Changing a nanobody's interface with a bacterial DUF1330 protein

The target, a DUF1330 domain-containing protein from bacteria, has this sequence: MGVIMRIIQQFDPAYEREFMALEKQFDALEKQRPDYPKGKRMQPISGGEPAHSLIWQYEFPDLETAYQTLNFFSGDDGHEDLFRQQVAFIRLVKIEFYKSLDF

The starting binder is this nanobody: EVQLVESGGGQVETGGSLRLSCQASGSLDDINLLAWFRQRPGKEREFVATIMRFFSRITYGSSVKGRFTISRDNAKSTVYLQMNSLKPEDTAVYYCYAVTEVGYSWGQGTQVTVSS

Predicted structure:
């Protein structure tokens, strides 16, 4: 039984271009590192989150592994540099966990 | 809406220390990202330090790493910025910034002046 982790960030709409440029760089960094989860990035069309949100999600084998990913970005040179640039554009952040129900 | 009140700014000589405080109106457990920014004269706001609720790590701006320490006291609903080895280029208005699951807030700022 897997656990889906969603990181949900609402960004300042005036800086959508800057936010998405940074997200592209995060994506490239993740693809370069075999030890990084290759999360799916989504932007809402409808639902509870406004359109100026970025959702990153990935399925982990269990909750402990998902929490290890929250620490994974620590100490990584490139990731910290991108995050320092992104913080100013973040207006809401939440992390949600779901059980994967494979019927 | 989280209210943020900064304090602890003032004037200090080069090489001195100051500790800034940012008191939040609610529990720090409801704040997912806490950060300090600063605005130096004639410059845009720039990142200083952040602490994430879900991360085990703290991130610093490159110009302050090794000199500044961010910390939190959940019982007092307060975030601190310990500033050591201060330089004239650290002169700025320092702002606390908080991001929750429902929104964000800036504090009013506190002036730090580092004299030669």
């Amino acid at each position: 039984m897997g656990v889906i982790m969603r990181i949900i960030q609402q960004f300042d709409p005036a800086y959508e271009r800057e936010f998405m440029a940074l997200e592209k760089q995060f994506d490239a960094l993740e693809k370069q590192r075999p030890d990084y989860p290759k999360g799916k990035r989504m932007q809402p069309i409808s639902g509870g989150e406004p359109a100026h949100s970025l959702i990153w999600q990935y399925e982990f084998p269990d909750l402990e592994t998902a929490y290890q990913t929250l620490n994974f970005f620590s100490g990584d040179d490139g990731h910290e540099d991108l995050f320092r640039q992104q913080v100013a554009f973040i207006r809401l952040v939440k992390i949600e966990f779901y059980k994967s129900l494979d019927f | 809406e989280v209210q943020l009140v900064e304090s602890g700014g003032g004037q200090v000589e080069t090489g001195g220390s100051l500790r800034l405080s940012c008191q939040a109106s609610g529990s720090l457990d409801d704040i997912n990202l806490l950060a300090w920014f600063r605005q130096r004269p004639g410059k845009e706001r720039e990142f200083v330090a952040t602490i994430m609720r879900f991360f085990s790590r703290i991130t610093y701006g490159s110009s302050v790493k090794g000199r500044f320490t961010i910390s939190r006291d959940n019982a007092k609903s307060t975030v601190y910025l310990q500033m050591n080895s201060l330089k004239p280029e650290d002169t700025a208005v320092y702002y606390c910034y908080a991001v929750t699951e429902v929104g964000y807030s800036w504090g009013q700022g506190t002036q730090v002046t580092v004299s030669s």

Residues are numbered sequentially along each chain, without an antibody numbering scheme. All structures and binding changes here are computed, not measured.

The site on the target combines helices and strands. The binder's framework residues Phe37 and Phe47 lie against the target's helical Val87, with Ala88 and Arg84 respectively. CDR1 and CDR2 reach between the helices and the target's strand running from Arg91 to Ile95. CDR3 lies along that strand, where the binder's Thr100 forms a backbone hydrogen bond with the target's Val93. Each trial alters the template, meaning the best design so far.

1. The first trial combines M52F and R57I in CDR2 with E101D in CDR3. Met52 touches the target's Phe83, Arg57 its Ser74, and Glu101 its Lys94. The predicted outcome is a gain in binding, and this variant becomes the template. Phe52 meets both Phe83 and Val93, Ile57 shifts to Phe83, and Asp101 stays against Lys94. The binder's Leu33 and Phe54 also gain contacts. Fuller nonpolar packing may help, but this trial alone cannot apportion the credit.

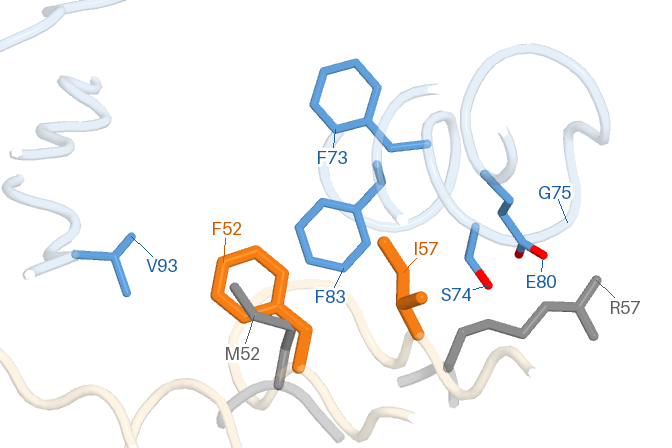
R57I and M52F near the target's Ser74, Glu80, Phe83 and Val93, with old side chains gray, new ones orange and target residues blue. Each close-up shows one of several predicted models, with close polar atoms joined by dashes; the text goes by what most predictions agree on, which may be fewer bonds.

2. F52M restores methionine where Phe52 touches the target's Phe83 and Val93. The variant's affinity is estimated to be lower than the template's, so Phe52 stays. Met52 reaches only Phe83, and the binder's Phe54, Phe55 and Ile57 each lose a contact. A rigid aromatic ring probably fills this space and supports the loop better than a flexible chain.

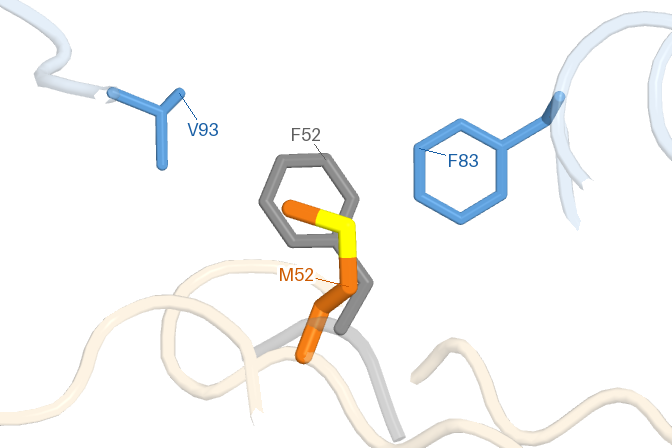
F52M beside the target's Phe83 and Val93.

3. L33I changes a CDR1 leucine resting on the target's Phe83 and Val87. Predicted binding moves upward, and Ile33 is carried forward. It keeps both contacts and adds the target's Ile90 and Val93, although the binder's Ile57 leaves Phe83. The two side chains are the same size, so branching nearer the backbone seems to fit this hydrophobic patch better.

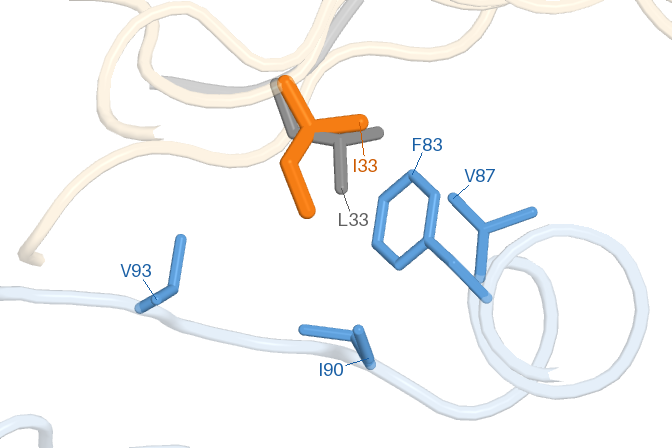
L33I among the target's Phe83, Val87, Ile90 and Val93.

4. I33T, T59I and V99R come together. Ile33 sits in that patch, CDR2's Thr59 hydrogen-bonds to the target's Glu80 and Arg84, and CDR3's Val99 lies on its Ile90, Arg91 and Leu92. The changes are predicted to make the binder far inferior to the template. No reliable pose emerges. Added polarity at 33, a lost hydroxyl at 59 or a positive charge near the target's Arg91 could each be responsible.

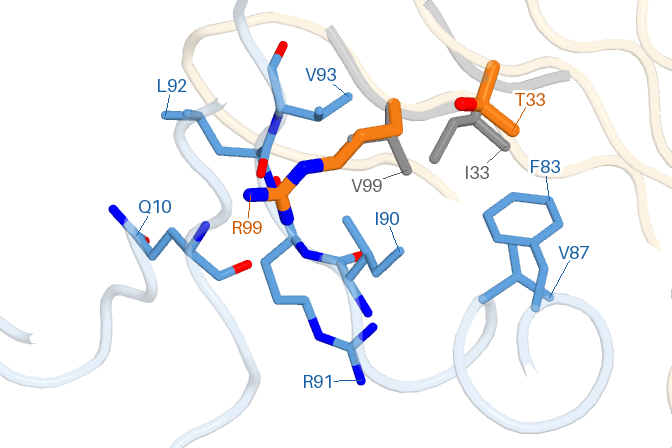
V99R and I33T, overlaid on the template's pose, near the target's Phe83, Val87, Ile90, Arg91 and Leu92.

5. V102T alters a CDR3 valine that only grazes the target's Leu92. The computed outcome is no real change in binding, and the template stands. Threonine has a similar shape and makes equally little contact, so its hydroxyl probably has little to gain or disturb.

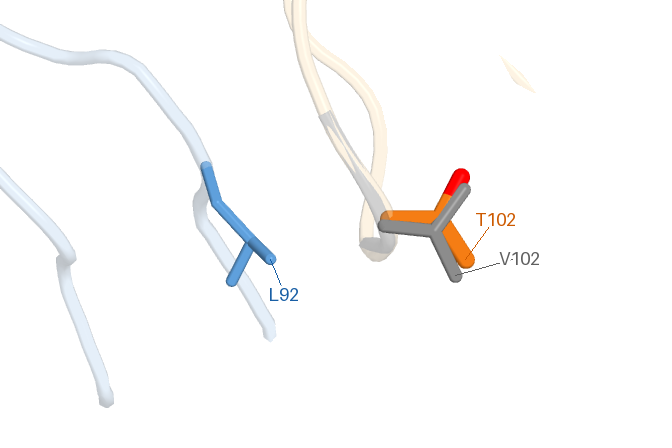
V102T near the target's Leu92.

6. F54I replaces a CDR2 ring lying across the target's Val93, Lys94 and Ile95. Affinity is estimated to be higher than the template's, and Ile54 is adopted. It touches only Ile95, while the binder's Asn32 and Ile33 stop packing against Val93. These losses do not explain the gain, though a smaller side chain may sit more comfortably against the strand.

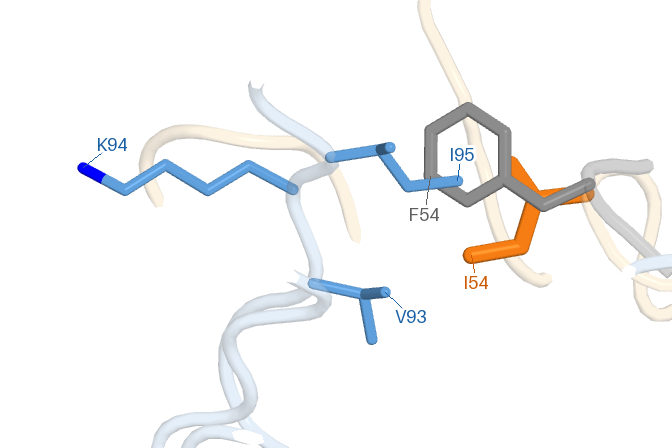
F54I beside the target's Val93, Lys94 and Ile95.

7. I54L swaps that isoleucine, resting on the target's Ile95, for its isomer. Predicted binding moves neither up nor down, so Ile54 remains. Leu54 adds the target's Val93, which the binder's Asn32 and Ile33 also regain. Either aliphatic shape appears acceptable, and more contacts need not mean a better design.

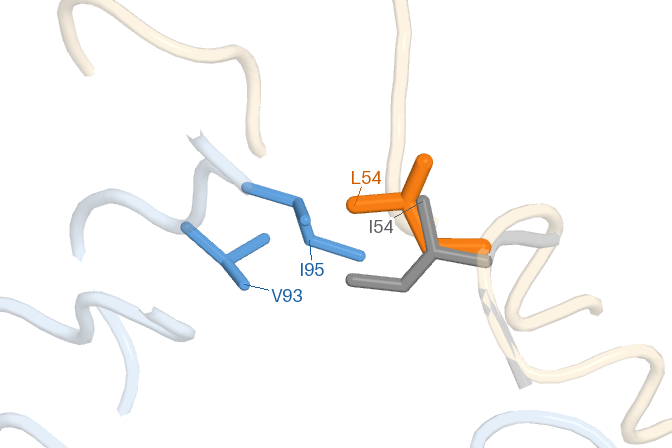
I54L beside the target's Val93 and Ile95.

8. F52Y accompanies G103N and Y104Q in CDR3. Phe52 touches the target's Phe83, Gly103 skims its Arg91 and Leu92, and Tyr104 lies against Arg91. The modelled binder is far inferior to the template. Tyr52 and Asn103 keep their predecessors' contacts, and Gln104 adds a backbone hydrogen bond to Arg91. However, the binder's Tyr97 loses its hydrogen bond to Arg91, and Val99 leaves Ile90 and Arg91. A loosened CDR3 or a hydroxyl in nonpolar surroundings may be the cost, but no change is isolated.

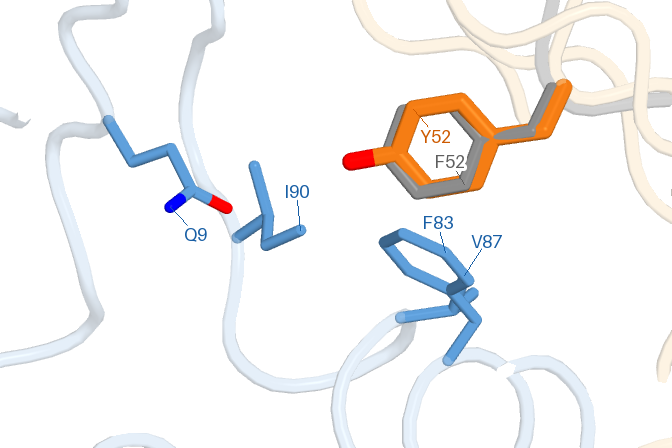
F52Y near the target's Gln9, Phe83, Val87 and Ile90.

9. F55V, D101F and G103L are next. CDR2's Phe55 touches the target's Ile7 and Leu70, Asp101 touches its Lys94, and Gly103 is marginally in contact with its Arg91 and Leu92. The predicted outcome is a large loss of binding, and the template is kept. The variant cannot be placed with confidence. Valine may be too short at 55, or the added bulk may distort CDR3.

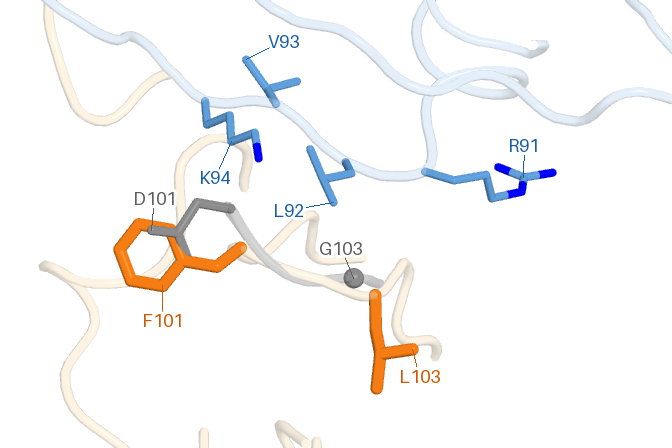
D101F and G103L, overlaid on the template's pose, along the target's Arg91 to Lys94.

10. D101S removes the negative charge lying against the target's Lys94. The estimated affinity is close to the template's, and Asp101 is retained. Ser101 only brushes the target's Leu92, Val93 and Lys94. The charge pairing apparently contributes little, as often happens where water can reach both partners.

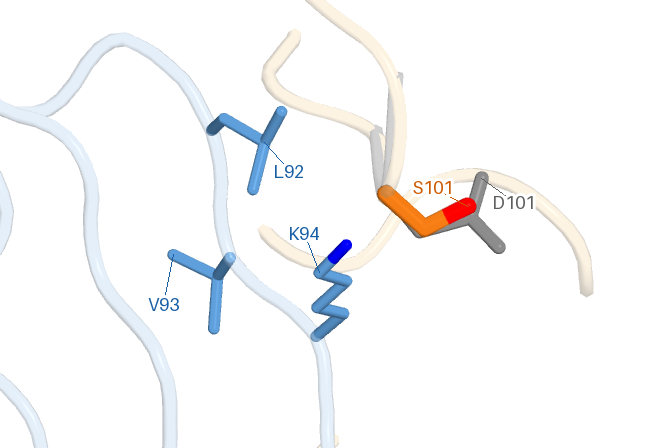
D101S near the target's Leu92, Val93 and Lys94.

11. D101E lengthens the same aspartate beside the target's Lys94, restoring the starting residue. Predicted binding holds level, and the template is unchanged. Glu101 also rests on Lys94, which suggests that E101D added little in the first trial.

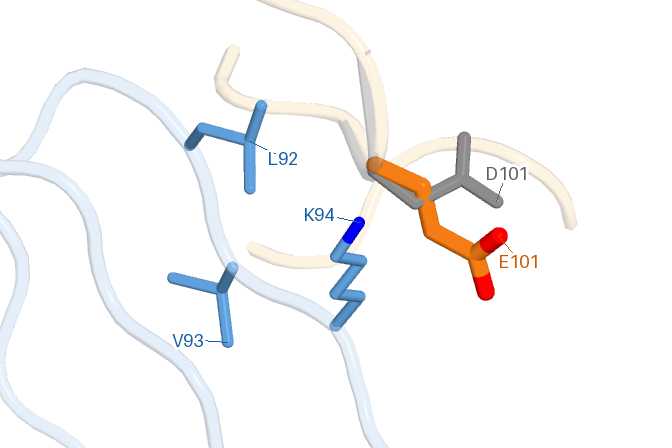
D101E near the target's Leu92, Val93 and Lys94.

12. T59N changes a threonine that touches the target's Glu80 and Arg84 and, in the current template, hydrogen-bonds to Arg84. The binder is expected to be far inferior to the template, so Thr59 stays. Asn59 keeps all these contacts, and the binder's Ile33 regains the target's Val93. However, the binder's Ser56 loses its backbone hydrogen bond to the target's Ser74, and Ile57 leaves Glu80. Threonine may help position CDR2, although the contacts hardly explain so large a drop.

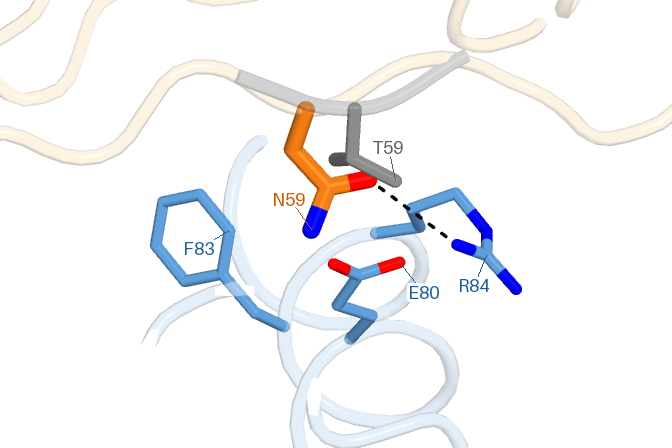
T59N beside the target's Glu80, Phe83 and Arg84.

13. Y97W replaces a CDR3 tyrosine that hydrogen-bonds to the target's Arg91 and to the backbone of its Ile90. The computed outcome is a large loss of binding, so Tyr97 is kept. No dependable pose is found. Tryptophan is bulkier and lacks the hydroxyl, so it probably cannot reproduce those bonds in the same space.

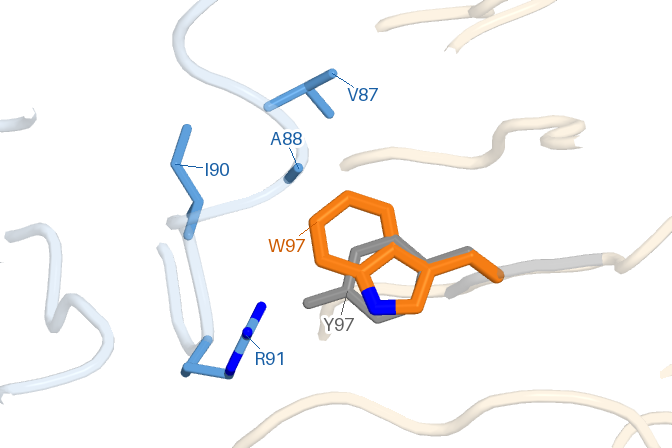
Y97W, overlaid on the template's pose, near the target's Val87, Ala88, Ile90 and Arg91.

14. S56P and I58V in CDR2 join Y104Q. Ser56 hydrogen-bonds to the target's Asn71 and, through its backbone, to Ser74. Ile58 scarcely reaches the target's Glu80, and Tyr104 rests on its Arg91. Affinity is estimated to be far lower than the template's, and the variant is dropped. Its pose is uncertain. Proline lacks both a hydroxyl and a backbone NH, making it a plausible cause, but the other changes may contribute.

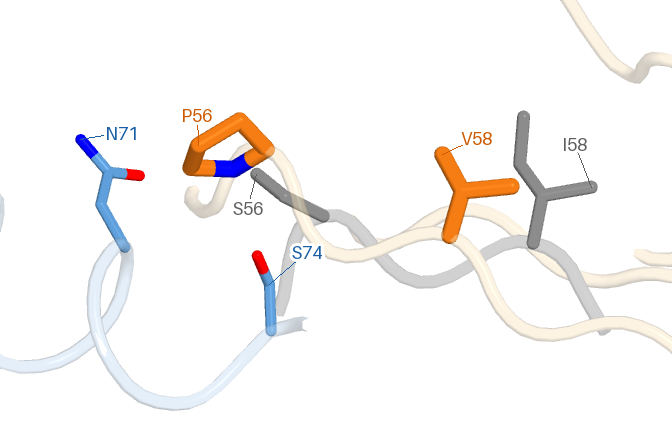
S56P and I58V near the target's Asn71 and Ser74.

15. F55M, V99M and Y104Q replace Phe55 against the target's Ile7 and Leu70, Val99 against its Ile90 to Leu92, and Tyr104 against its Arg91. Predicted binding falls steeply, so the template stays. The model settles on no convincing arrangement. Three compact or rigid side chains become flexible ones, which may fit less snugly. Y104Q has now appeared in three poorly faring variants, but never alone.

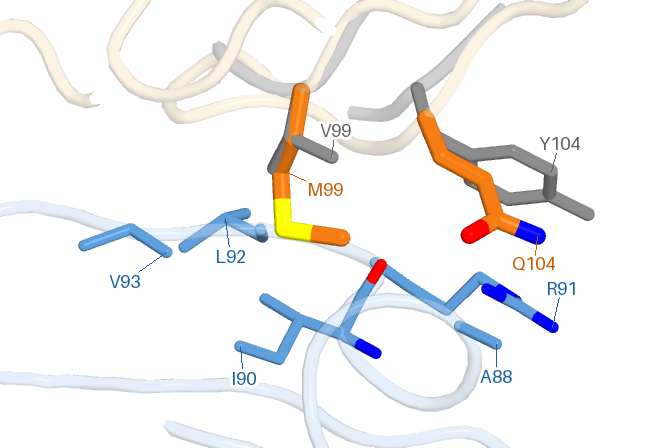
V99M and Y104Q, overlaid on the template's pose, near the target's Ile90, Arg91 and Leu92.

16. T100E changes the CDR3 threonine whose backbone pairs with the target's Val93. The modelled binder is inferior to the template, and Thr100 remains. Glu100 keeps the hydrogen bond, so the contacts offer no explanation. Threonine's preference for an extended backbone may help hold CDR3 along the strand.

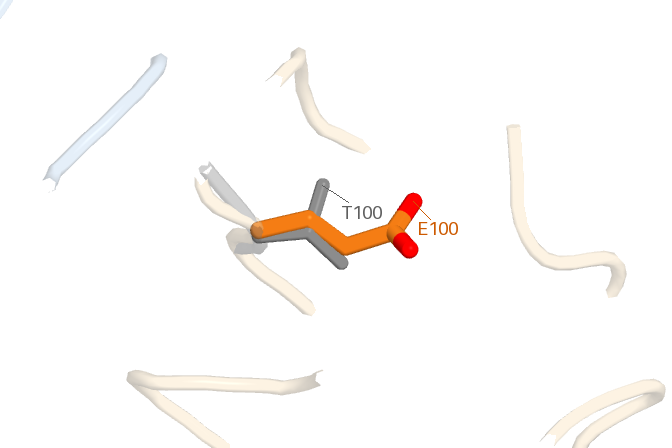
A close-up of T100E, with no target residue near enough to draw.

17. S56P, Y97D and V102P are combined. Ser56 bonds to the target's Asn71 and Ser74, Tyr97 bonds to its Ile90 and Arg91, and Val102 lightly touches its Leu92. The predicted outcome is a large loss of binding, leaving the template in place. No trustworthy pose results. Aspartate may be too short to replace tyrosine's bonds, and either proline could reshape its loop.

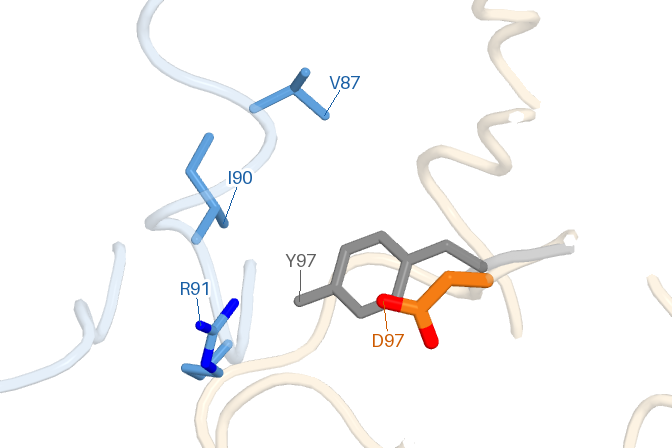
Y97D, overlaid on the template's pose, near the target's Val87, Ile90 and Arg91.

The best design is the template from trial 6: EVQLVESGGGQVETGGSLRLSCQASGSLDDINILAWFRQRPGKEREFVATIFRIFSIITYGSSVKGRFTISRDNAKSTVYLQMNSLKPEDTAVYYCYAVTDVGYSWGQGTQVTVSS

It carries L33I, M52F, F54I, R57I and E101D. It is predicted to bind far better than the starting nanobody, with a confidently modelled interface.

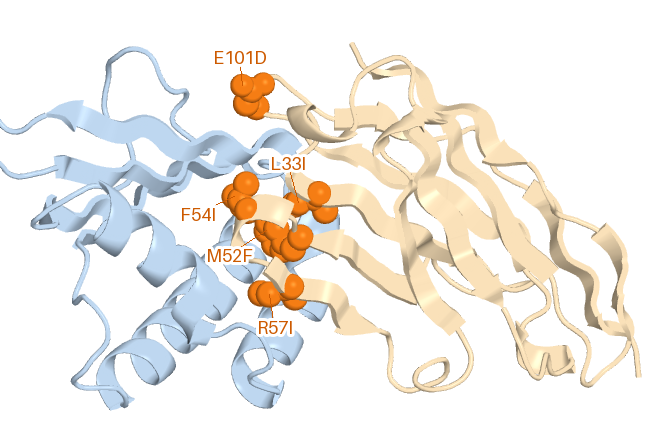
The final complex, with the target pale blue, the binder pale orange and the side chains that differ from the start as orange spheres.

For this target, the predictions favor well-shaped hydrophobic side chains: isoleucine at binder position 33 against the target's Val87 and Ile90, phenylalanine at 52 against its Phe83, and isoleucine or leucine at 54 against its Ile95. The binder's Phe37 and Phe47, never varied, complete the packing around Val87.

They also favor keeping the binder's Tyr97 for its hydrogen bonds to the target's Ile90 and Arg91, Thr59 against Glu80 and Arg84, and Thr100 along the strand. The binder's Phe55, Ser56, Val99, Gly103 and Tyr104 seem worth preserving too, though they were changed only in groups. Position 101 accepts aspartate, glutamate or serine, and 102 accepts valine or threonine.

The predictions disfavor methionine at 52, phenylalanine at 54, asparagine at 59, tryptophan at 97 and glutamate at 100, and less certainly prolines in these loops. Overall, fit appears to matter more than the sheer number of contacts.